Client: The target is a ribosomal subunit interface protein from Armatimonas, possibly just one domain: MNIQVQGRHLVVSDVLRQHAELVLQRLGRQFPAIRHGHITLTLGRQEHQVDIRVWAEGLDLRSEAHGEDLYAALSRAAGKLERRLQKGNDRNYRFGNHHGQHATLRCPDQRPLARLRPET

The starting nanobody is: QVQLQESGGGLVQPGGSLRLSCAASGSTSGIDSMGWYRQAPGKQREQVATIFSNGNLYYADSVKGRFTISRDNAKNTVYLQMNSLKPEDTAVYYCNAASLSDGWDFSESWGQGTQVTVSS

The predicted pose of the binder on its target:
């Protein structure tokens, strides 16, 4: 699984990066179909935001959370995404009657997180 | 709770070697990563090397090729072999252990630090 962690309006500290990487590694262990995972951490004026996005076969799932504490927001976003991934397994029947379509050829969107535009 | 015991720091000449050890005790079954951070006077603490429970490794660019992190799973102990030491490696080195709860909450434990001094 490919992992990316980016900051928006902040430089991601080593400890915060470690937390985010552990989240994605554990999600990948629980859901082996995940191929890519991105976490974006955004520093706000009163609240901070965490966005988690994962790509799997035919799936592009996201979660977000807000809070004054990025660690707490990251935990909440991870929990939301875990629940959506569990429901995503159930939704395979609602996605259409056919799983043979290789829609994942378009799911790995190569667009950078340009709207978030983290400095390198 | 996890307790960390560091050892192996000291004074060494440039080009020399040291091996740091960090033994984890207490609630060690939930540890997701162990590693080393360092802090020089007047500088921010930085990640040096980390070993994850799945065997993945991280090294800072400044230590790649010179430092090797390893783990003895039977002893819950990690080692940092530091070769070709330079004056800029002088810092207090801290052991870190990190874990995620079932609720995705991040927790970490730090050692007390061990001084590494590289001087001619």
């Amino acid at each position: 699984m490919n992992i990316q962690v980016q900051g928006r309006h902040l430089v991601v500290s080593d400890v915060l990066r470690q937390h985010a990487e552990l989240v994605l590694q554990r999600l990948g262990r629980q859901f082996p179909a995940i191929r890519h995972g991105h976490i974006t951490l955004t520093l706000g004026r009163q609240e901070h935001q965490v966005d988690i996005r994962v790509w799997a076969e035919g799936l592009d799932l996201r979660s977000e959370a807000h809070g004054e504490d990025l660690y707490a927001a990251l935990s909440r976003a991870a929990g939301k995404l875990e629940r959506r991934l569990q429901k995503g397994n159930d939704r395979n029947y609602r996605f259409g009657n056919h799983h043979g379509q290789h829609a994942t050829l378009r799911c790995p969107d190569q667009r950078p997180l340009a709207r978030l535009r983290p400095e390198t | 709770q996890v307790q960390l015991q560091e050892s192996g720091g000291g004074l060494v000449q440039p080009g020399g070697s040291l091996r740091l050890s960090c033994a984890a005790s207490g609630s060690t079954s939930g540890i997701d990563s162990m590693g080393w951070y360092r802090q020089a006077p007047g500088k921010q603490r930085e990640q040096v090397a980390t070993i994850f429970s799945n065997g993945n490794l991280y090294y800072a660019d400044s230590v790649k090729g010179r430092f090797t992190i390893s783990r003895d799973n039977a002893k819950n102990t990690v080692y940092l072999q530091m070769n070709s030491l330079k004056p800029e490696d002088t810092a207090v080195y801290y052991c870190n252990a990190a874990s995620l709860s079932d609720g995705w909450d991040f927790s970490e434990s730090w050692g007390q630090g061990t001084q590494v001094t590289v001087s001619s």

Where does it sit?

Consultant: Against a helical surface spanning target Asp14 to Gln30 and Tyr71 to Glu82. Numbering is sequential along each chain, with no antibody scheme. All structures and effects on binding here are computed from a model's assessment of the interface, not measured. Mutations are always in the binder, and each mutant is compared with the baseline, the best design so far.

Client: What does Glu108→Gly do?

Consultant: Glu108, in CDR3, only grazes target Val15. The mutation is predicted to weaken binding greatly, leaving no reliable pose. So marginal a contact does not explain that.

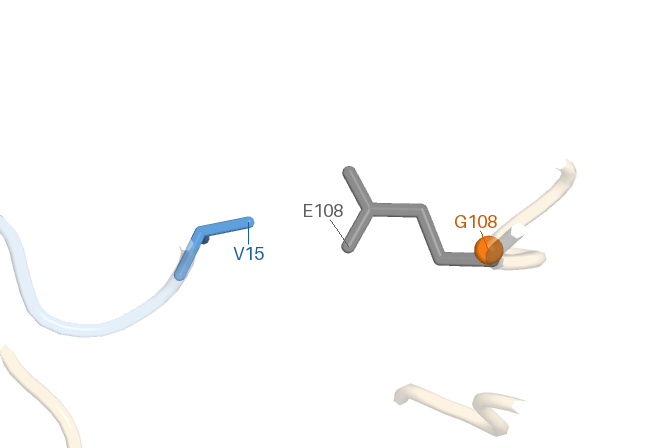
Glu108→Gly near target Val15, with old side chains gray, new ones orange and target residues blue in all close-ups. Dashes in these pictures mark polar contacts in a single prediction; the text follows the consensus of the predictions, so the two can differ.

Client: And Trp104→Arg/Phe106→Thr?

Consultant: Both are in CDR3. Trp104 lies against target Val23, Arg26, Leu27, Ser75, Ala78 and Glu82, hydrogen-bonding to Glu82 and, through its backbone, to His19 and Ser75. Phe106 covers target Val15, Gln18, His19, Leu22 and Tyr71. Predicted binding is far weaker, with no dependable placement. Losing both rings probably strips away nonpolar packing, though their shares cannot be separated.

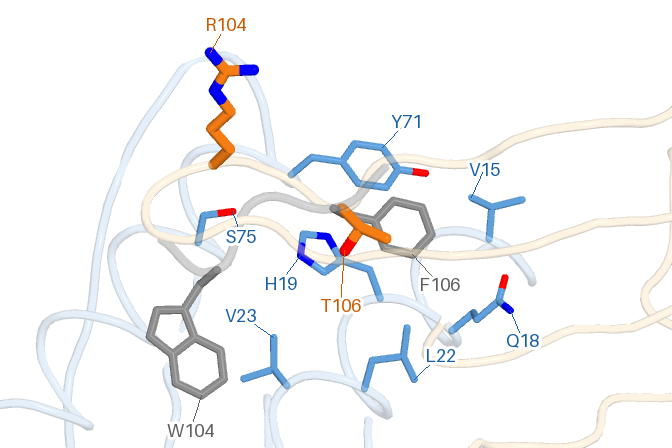
Trp104→Arg/Phe106→Thr with target His19, Leu22, Val23 and Tyr71.

Client: What about Trp104→Gln/Asp105→Tyr?

Consultant: This keeps Phe106 but replaces the tryptophan and its neighbor, which hydrogen-bonds to target Ser75. The modelled interface deteriorates sharply, and the pose is uncertain. Glutamine probably cannot cover the same surface, but the tyrosine may also contribute.

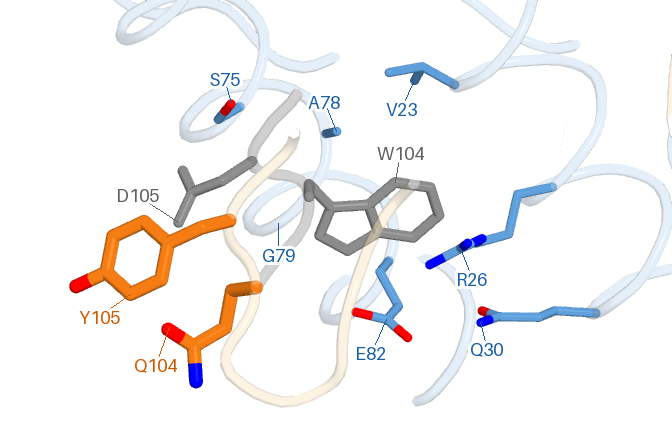
Trp104→Gln/Asp105→Tyr with target Val23, Arg26, Ser75 and Glu82.

Client: How does Phe52→Tyr/Asp102→Glu/Glu108→Gly fare?

Consultant: Phe52, in CDR2, rests on target Leu22 and Gln25. In CDR3, Asp102 has no consistent contact and Glu108 skims target Val15. The mutant is expected to be a stronger binder and becomes the baseline. Tyr52 keeps the same partners, Glu102 brushes target Arg26, and Gly108 makes no lasting contact. Binder Ser33 loses its hydrogen bond to target Gln18. These contacts do not explain the gain, but the cost of Gly108 evidently depends on context.

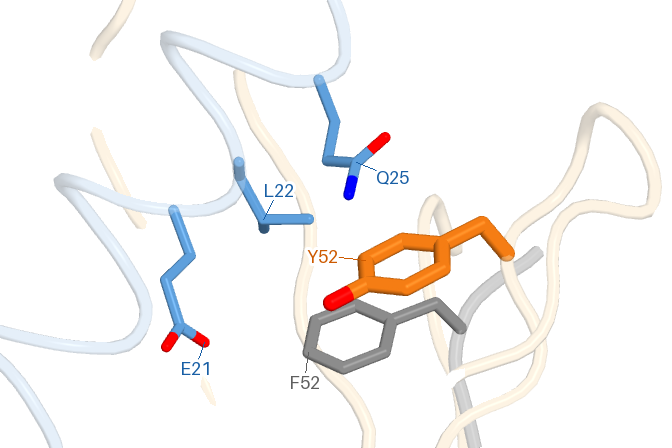
Phe52→Tyr with target Glu21, Leu22 and Gln25.

Client: What happens with Ala98→Ile/Asp105→Glu?

Consultant: Ala98, in CDR3, hardly reaches target Leu22, while Asp105 hydrogen-bonds to target Ser75. The modelled interface improves greatly, so both mutations join the baseline. Ile98 fits against target Gln18, His19 and Leu22, whereas Glu105 only grazes Ser75. Binder Ser33 regains its bond to target Gln18, and framework Tyr37 engages target Asp14 and Val15, though some other contacts go. Isoleucine plausibly fills space that alanine leaves empty, but neither mutation is tested alone.

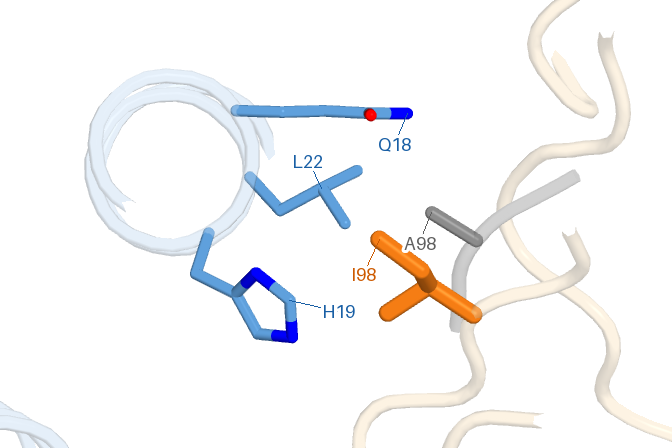
Ala98→Ile with target Gln18, His19 and Leu22.

Client: And Phe106→Pro?

Consultant: In this baseline, Phe106 nestles against target His19, Val23 and Leu74. Predicted binding is much weaker, with no convincing pose. Proline removes the ring and constrains the backbone, and either could unsettle the loop.

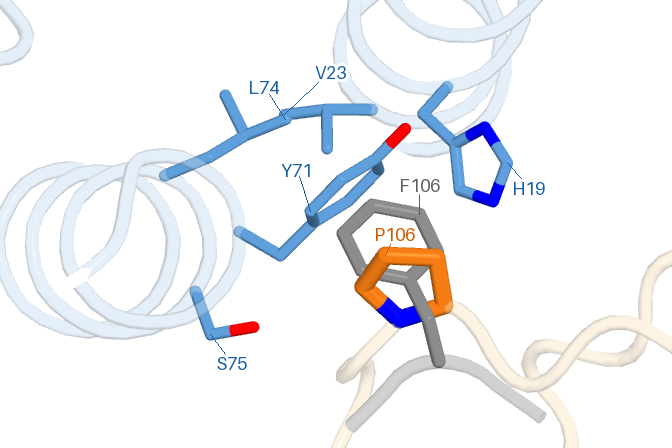
Phe106→Pro with target His19, Val23 and Leu74.

Client: What of Leu100→Asn/Ser101→Phe?

Consultant: Leu100 lies on target Leu22, Val23 and Arg26, and both CDR3 residues hydrogen-bond to Arg26 through their backbones. The pair is predicted to weaken binding severely, and the model finds no settled arrangement. Polar asparagine may suit that greasy patch poorly, or phenylalanine may crowd the loop.

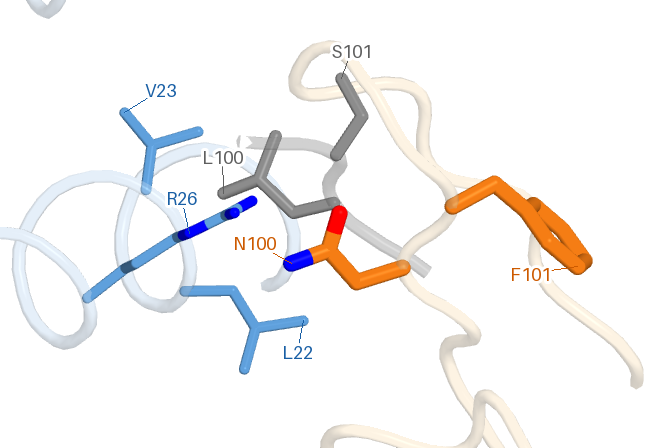
Leu100→Asn/Ser101→Phe with target Leu22, Val23 and Arg26.

Client: How about Ser33→Asn/Tyr52→Leu/Ser53→Lys?

Consultant: Ser33, in CDR1, hydrogen-bonds to target Gln18. Tyr52 rests on target Leu22 and Gln25, and Ser53 just reaches target Arg29. This is expected to be a weaker binder. Asn33 and Leu52 make only glancing contacts, Lys53 has no stable partner, and binder Asp32 loses its salt bridge to target Arg29. Looser packing and a positive charge near that arginine could both contribute.

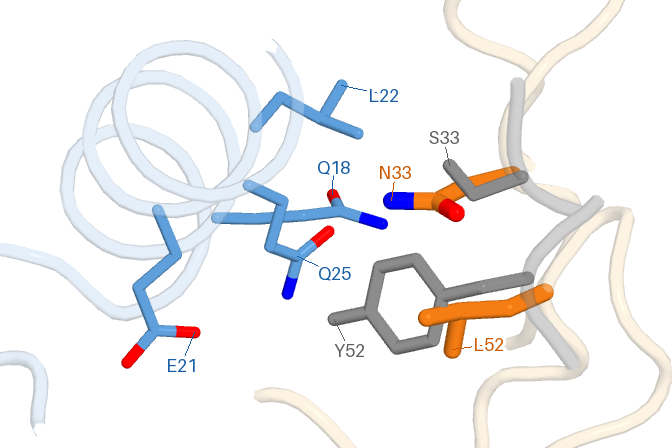
Tyr52→Leu and Ser33→Asn with target Gln18, Leu22 and Gln25.

Client: What does Phe106→Ile give?

Consultant: It keeps a hydrophobic residue where the ring meets target His19, Val23 and Leu74. The modelled interface deteriorates badly, with no trustworthy pose. Hydrophobicity alone seems insufficient, perhaps because a shorter, branched side chain cannot reach as the ring does.

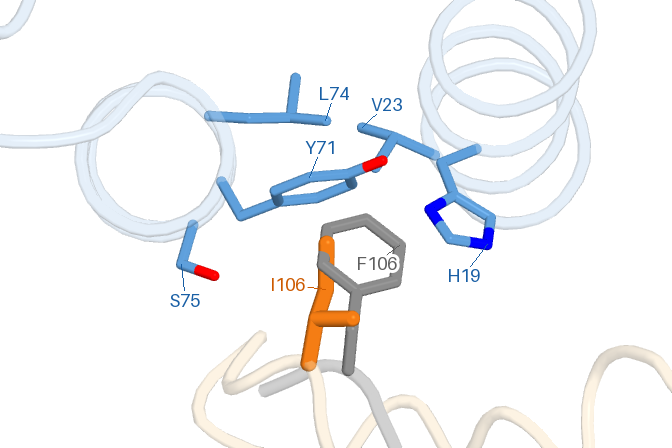
Phe106→Ile with target His19, Val23 and Leu74.

Client: And Leu100→Met/Phe106→Ser?

Consultant: Leu100 covers target Leu22, Val23 and Arg26, with Phe106 on the adjoining patch. Predicted binding is far weaker, and the placement is unresolved. Losing the ring could suffice, so this says little about methionine.

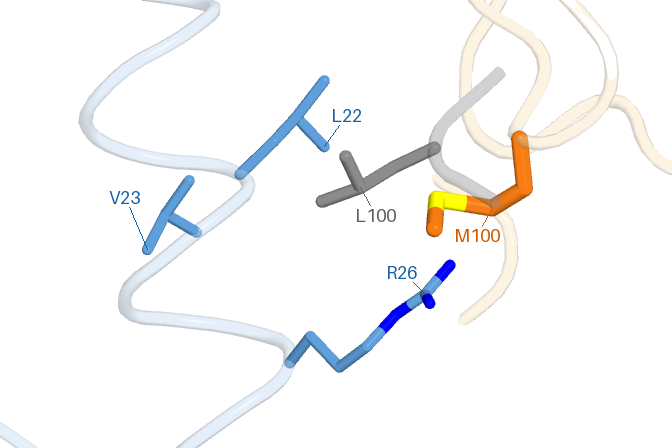
Leu100→Met with target Leu22, Val23 and Arg26.

Client: What about Thr50→Asn/Asn96→Lys/Ser101→Asp?

Consultant: Thr50 in CDR2 and Asn96 in CDR3 each brush target Gln18, while Ser101's backbone bonds to target Arg26. Together the mutations are predicted to weaken binding greatly. Asn50 gains a hydrogen bond to Gln18 and Asp101 keeps the backbone bond, but Lys96 finds no steady partner. Framework Tyr37 and Trp110 lose contact with target Asp14 and Val15, respectively, which may outweigh the new bond.

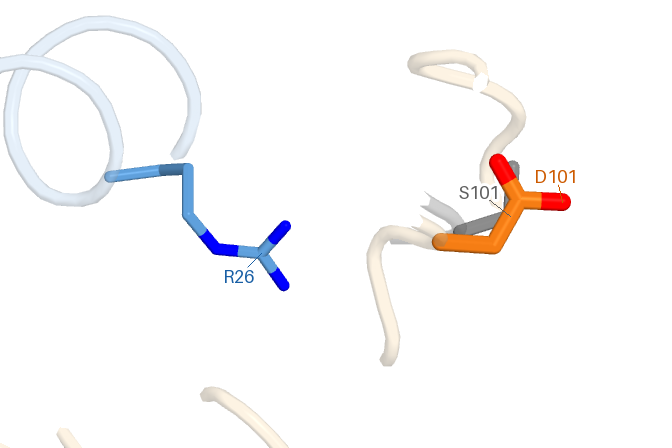
Ser101→Asp with target Arg26.

Client: How does Ile98→Phe compare?

Consultant: Ile98 sits against target Gln18, His19 and Leu22. Predicted binding is essentially unchanged, and the baseline keeps isoleucine. Phe98 trades Leu22 for Val15, while binder Phe106 picks up target Tyr71. The position seems to accept either bulky hydrophobic shape.

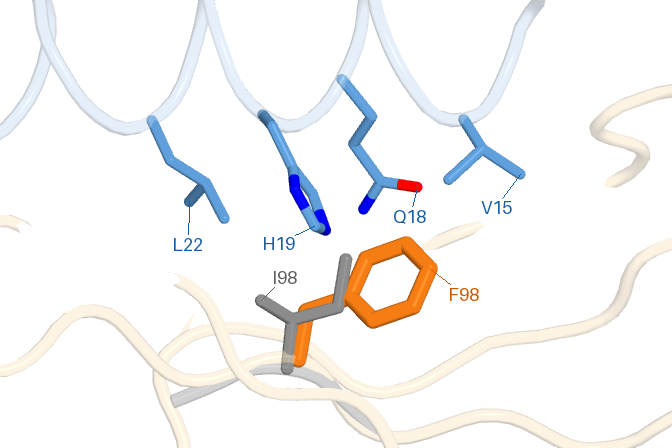
Ile98→Phe with target Val15, Gln18, His19 and Leu22.

Client: And Tyr52→Phe/Ile98→Glu/Phe106→Val?

Consultant: Between them, these residues cover target Gln18, His19, Leu22, Val23, Gln25 and Leu74. The mutant is expected to be a much weaker binder and has no reliable pose. A charge at 98 and a small branched residue at 106 are likelier causes than the missing hydroxyl at 52, though none is isolated.

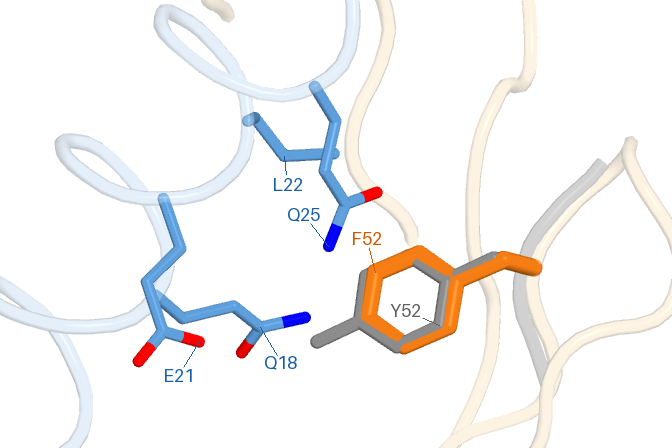
Tyr52→Phe with target Gln18, Leu22 and Gln25.

Client: What happens with Ser53→Asp/Leu100→Arg?

Consultant: Ser53 skims target Arg29, and Leu100 lies on target Leu22, Val23 and Arg26. The modelled interface deteriorates markedly. In a different pose, Asp53 forms a salt bridge with target Arg26, but Arg100 sits close to that same positive charge. Repulsion and lost packing probably outweigh the bridge.

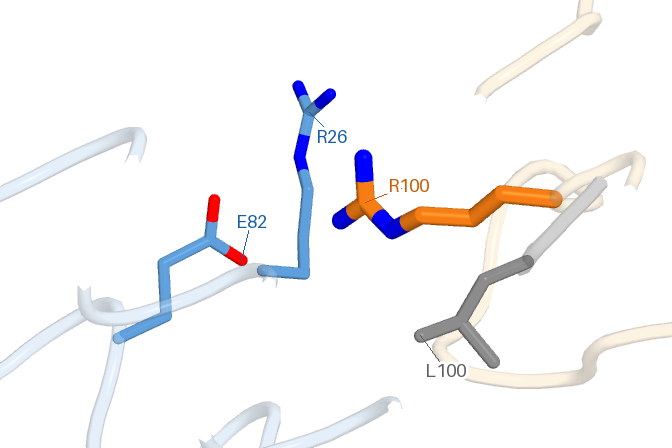
Leu100→Arg with target Arg26 and Glu82.

Client: What of Tyr52→Gln/Phe106→Glu?

Consultant: Tyr52 rests on target Leu22 and Gln25, and Phe106 on target His19, Val23 and Leu74. Predicted binding stays about level, so the baseline stands. The pose shifts: Gln52 hydrogen-bonds to target Glu21 and Gln25 while still touching Leu22, and Glu106 lies against target His19 and hydrogen-bonds to it. New polar contacts appear to compensate for the rings, so phenylalanine is not indispensable in every setting.

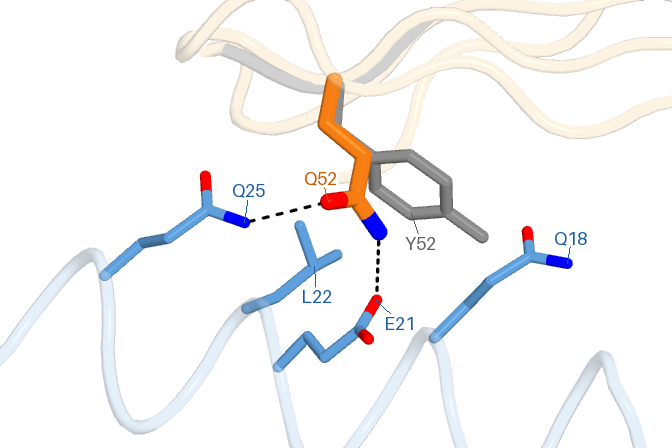
Tyr52→Gln with target Glu21, Leu22 and Gln25.

Client: How about Thr50→Ser/Asn96→Gly/Trp104→Tyr?

Consultant: Thr50 and Asn96 lightly touch target Gln18, while Trp104 spans both target helices and hydrogen-bonds to Glu82. Predicted binding is much weaker. The pose moves, Ser50 and Gly96 make no lasting contacts, and binder Tyr37 loses target Asp14 and Gln18. Tyr104 hydrogen-bonds to target Gln30, but gives up the Glu82 bond and the packing with Val23, Ser75 and Gly79. The smaller ring may fill the site less well, though the other mutations could matter too.

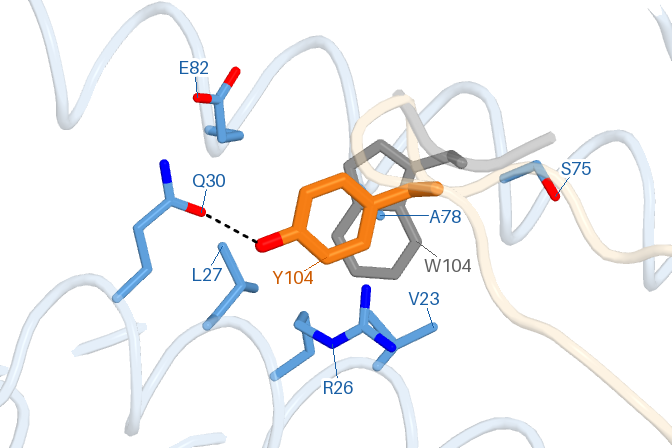
Thr50→Ser/Asn96→Gly/Trp104→Tyr, showing position 104 with target Val23, Arg26, Gln30 and Glu82.

Client: And Asp32→Ser?

Consultant: Asp32, in CDR1, forms salt bridges with target Arg26 and Arg29. The mutation is predicted to strengthen binding and enters the baseline. The pose shifts, with Ser32 and Ser33 hydrogen-bonding to target His19, and Tyr52 bonding to target Asp14 and resting on Val15. Binder Ser33 releases target Gln18, and Tyr37 releases Asp14. Giving up the salt bridges may let the nanobody settle into a better overall fit.

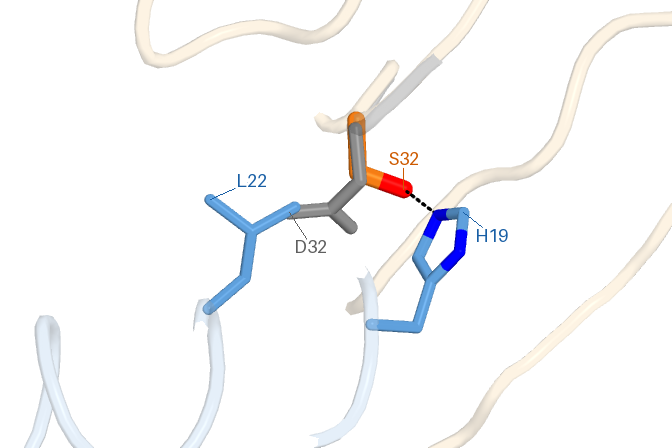
Asp32→Ser with target His19 and Leu22.

Client: Which design comes out best overall?

Consultant: That mutant, carrying Asp32→Ser/Phe52→Tyr/Ala98→Ile/Asp102→Glu/Asp105→Glu/Glu108→Gly. Its predicted binding is far stronger than the starting design's, and its modelled interface is confident.

Its sequence is: QVQLQESGGGLVQPGGSLRLSCAASGSTSGISSMGWYRQAPGKQREQVATIYSNGNLYYADSVKGRFTISRDNAKNTVYLQMNSLKPEDTAVYYCNAISLSEGWEFSGSWGQGTQVTVSS

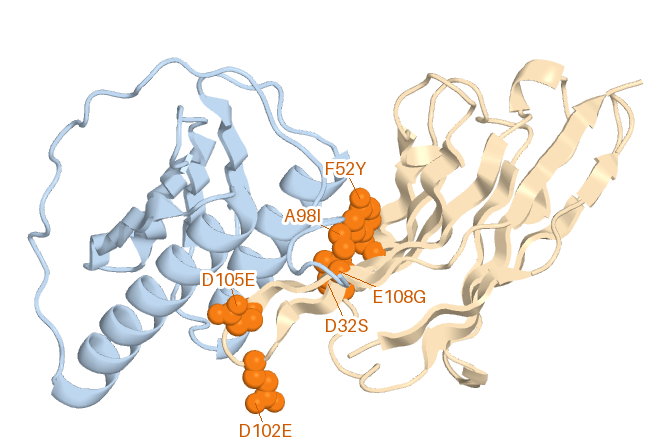
The final complex, with the target pale blue, the binder pale orange and side chains that differ from the start as orange spheres.

Client: So what does this target want from a binder?

Consultant: The predictions favor a CDR3 with large nonpolar side chains. Tryptophan at 104 bridges the helices from target Val23 and Leu27 to Ala78 and Glu82, and phenylalanine at 106 covers target His19, Val23, Tyr71 and Leu74. Position 98 suits isoleucine or, in the earlier pose, phenylalanine; Ile98 finally meets target His19 and Leu113. The backbone at 101 holds target Arg26.

Around that core, they favor small polar serines at 32 and 33 facing target His19, and tyrosine at 52 reaching target Asp14. Binder Asn54 and Asn56 add hydrogen bonds to target Gln25 and Gln18, while Tyr58 and Trp110 rest on target Asp14 and Ala114, respectively.

They disfavor proline or isoleucine at 106, and every combination tried that replaces Trp104 or Leu100, although Leu100 is not a main contact in the final pose. Positive charge beside target Arg26 looks risky, and an added salt bridge or hydrogen bond is no guarantee of stronger predicted binding when packing is lost elsewhere.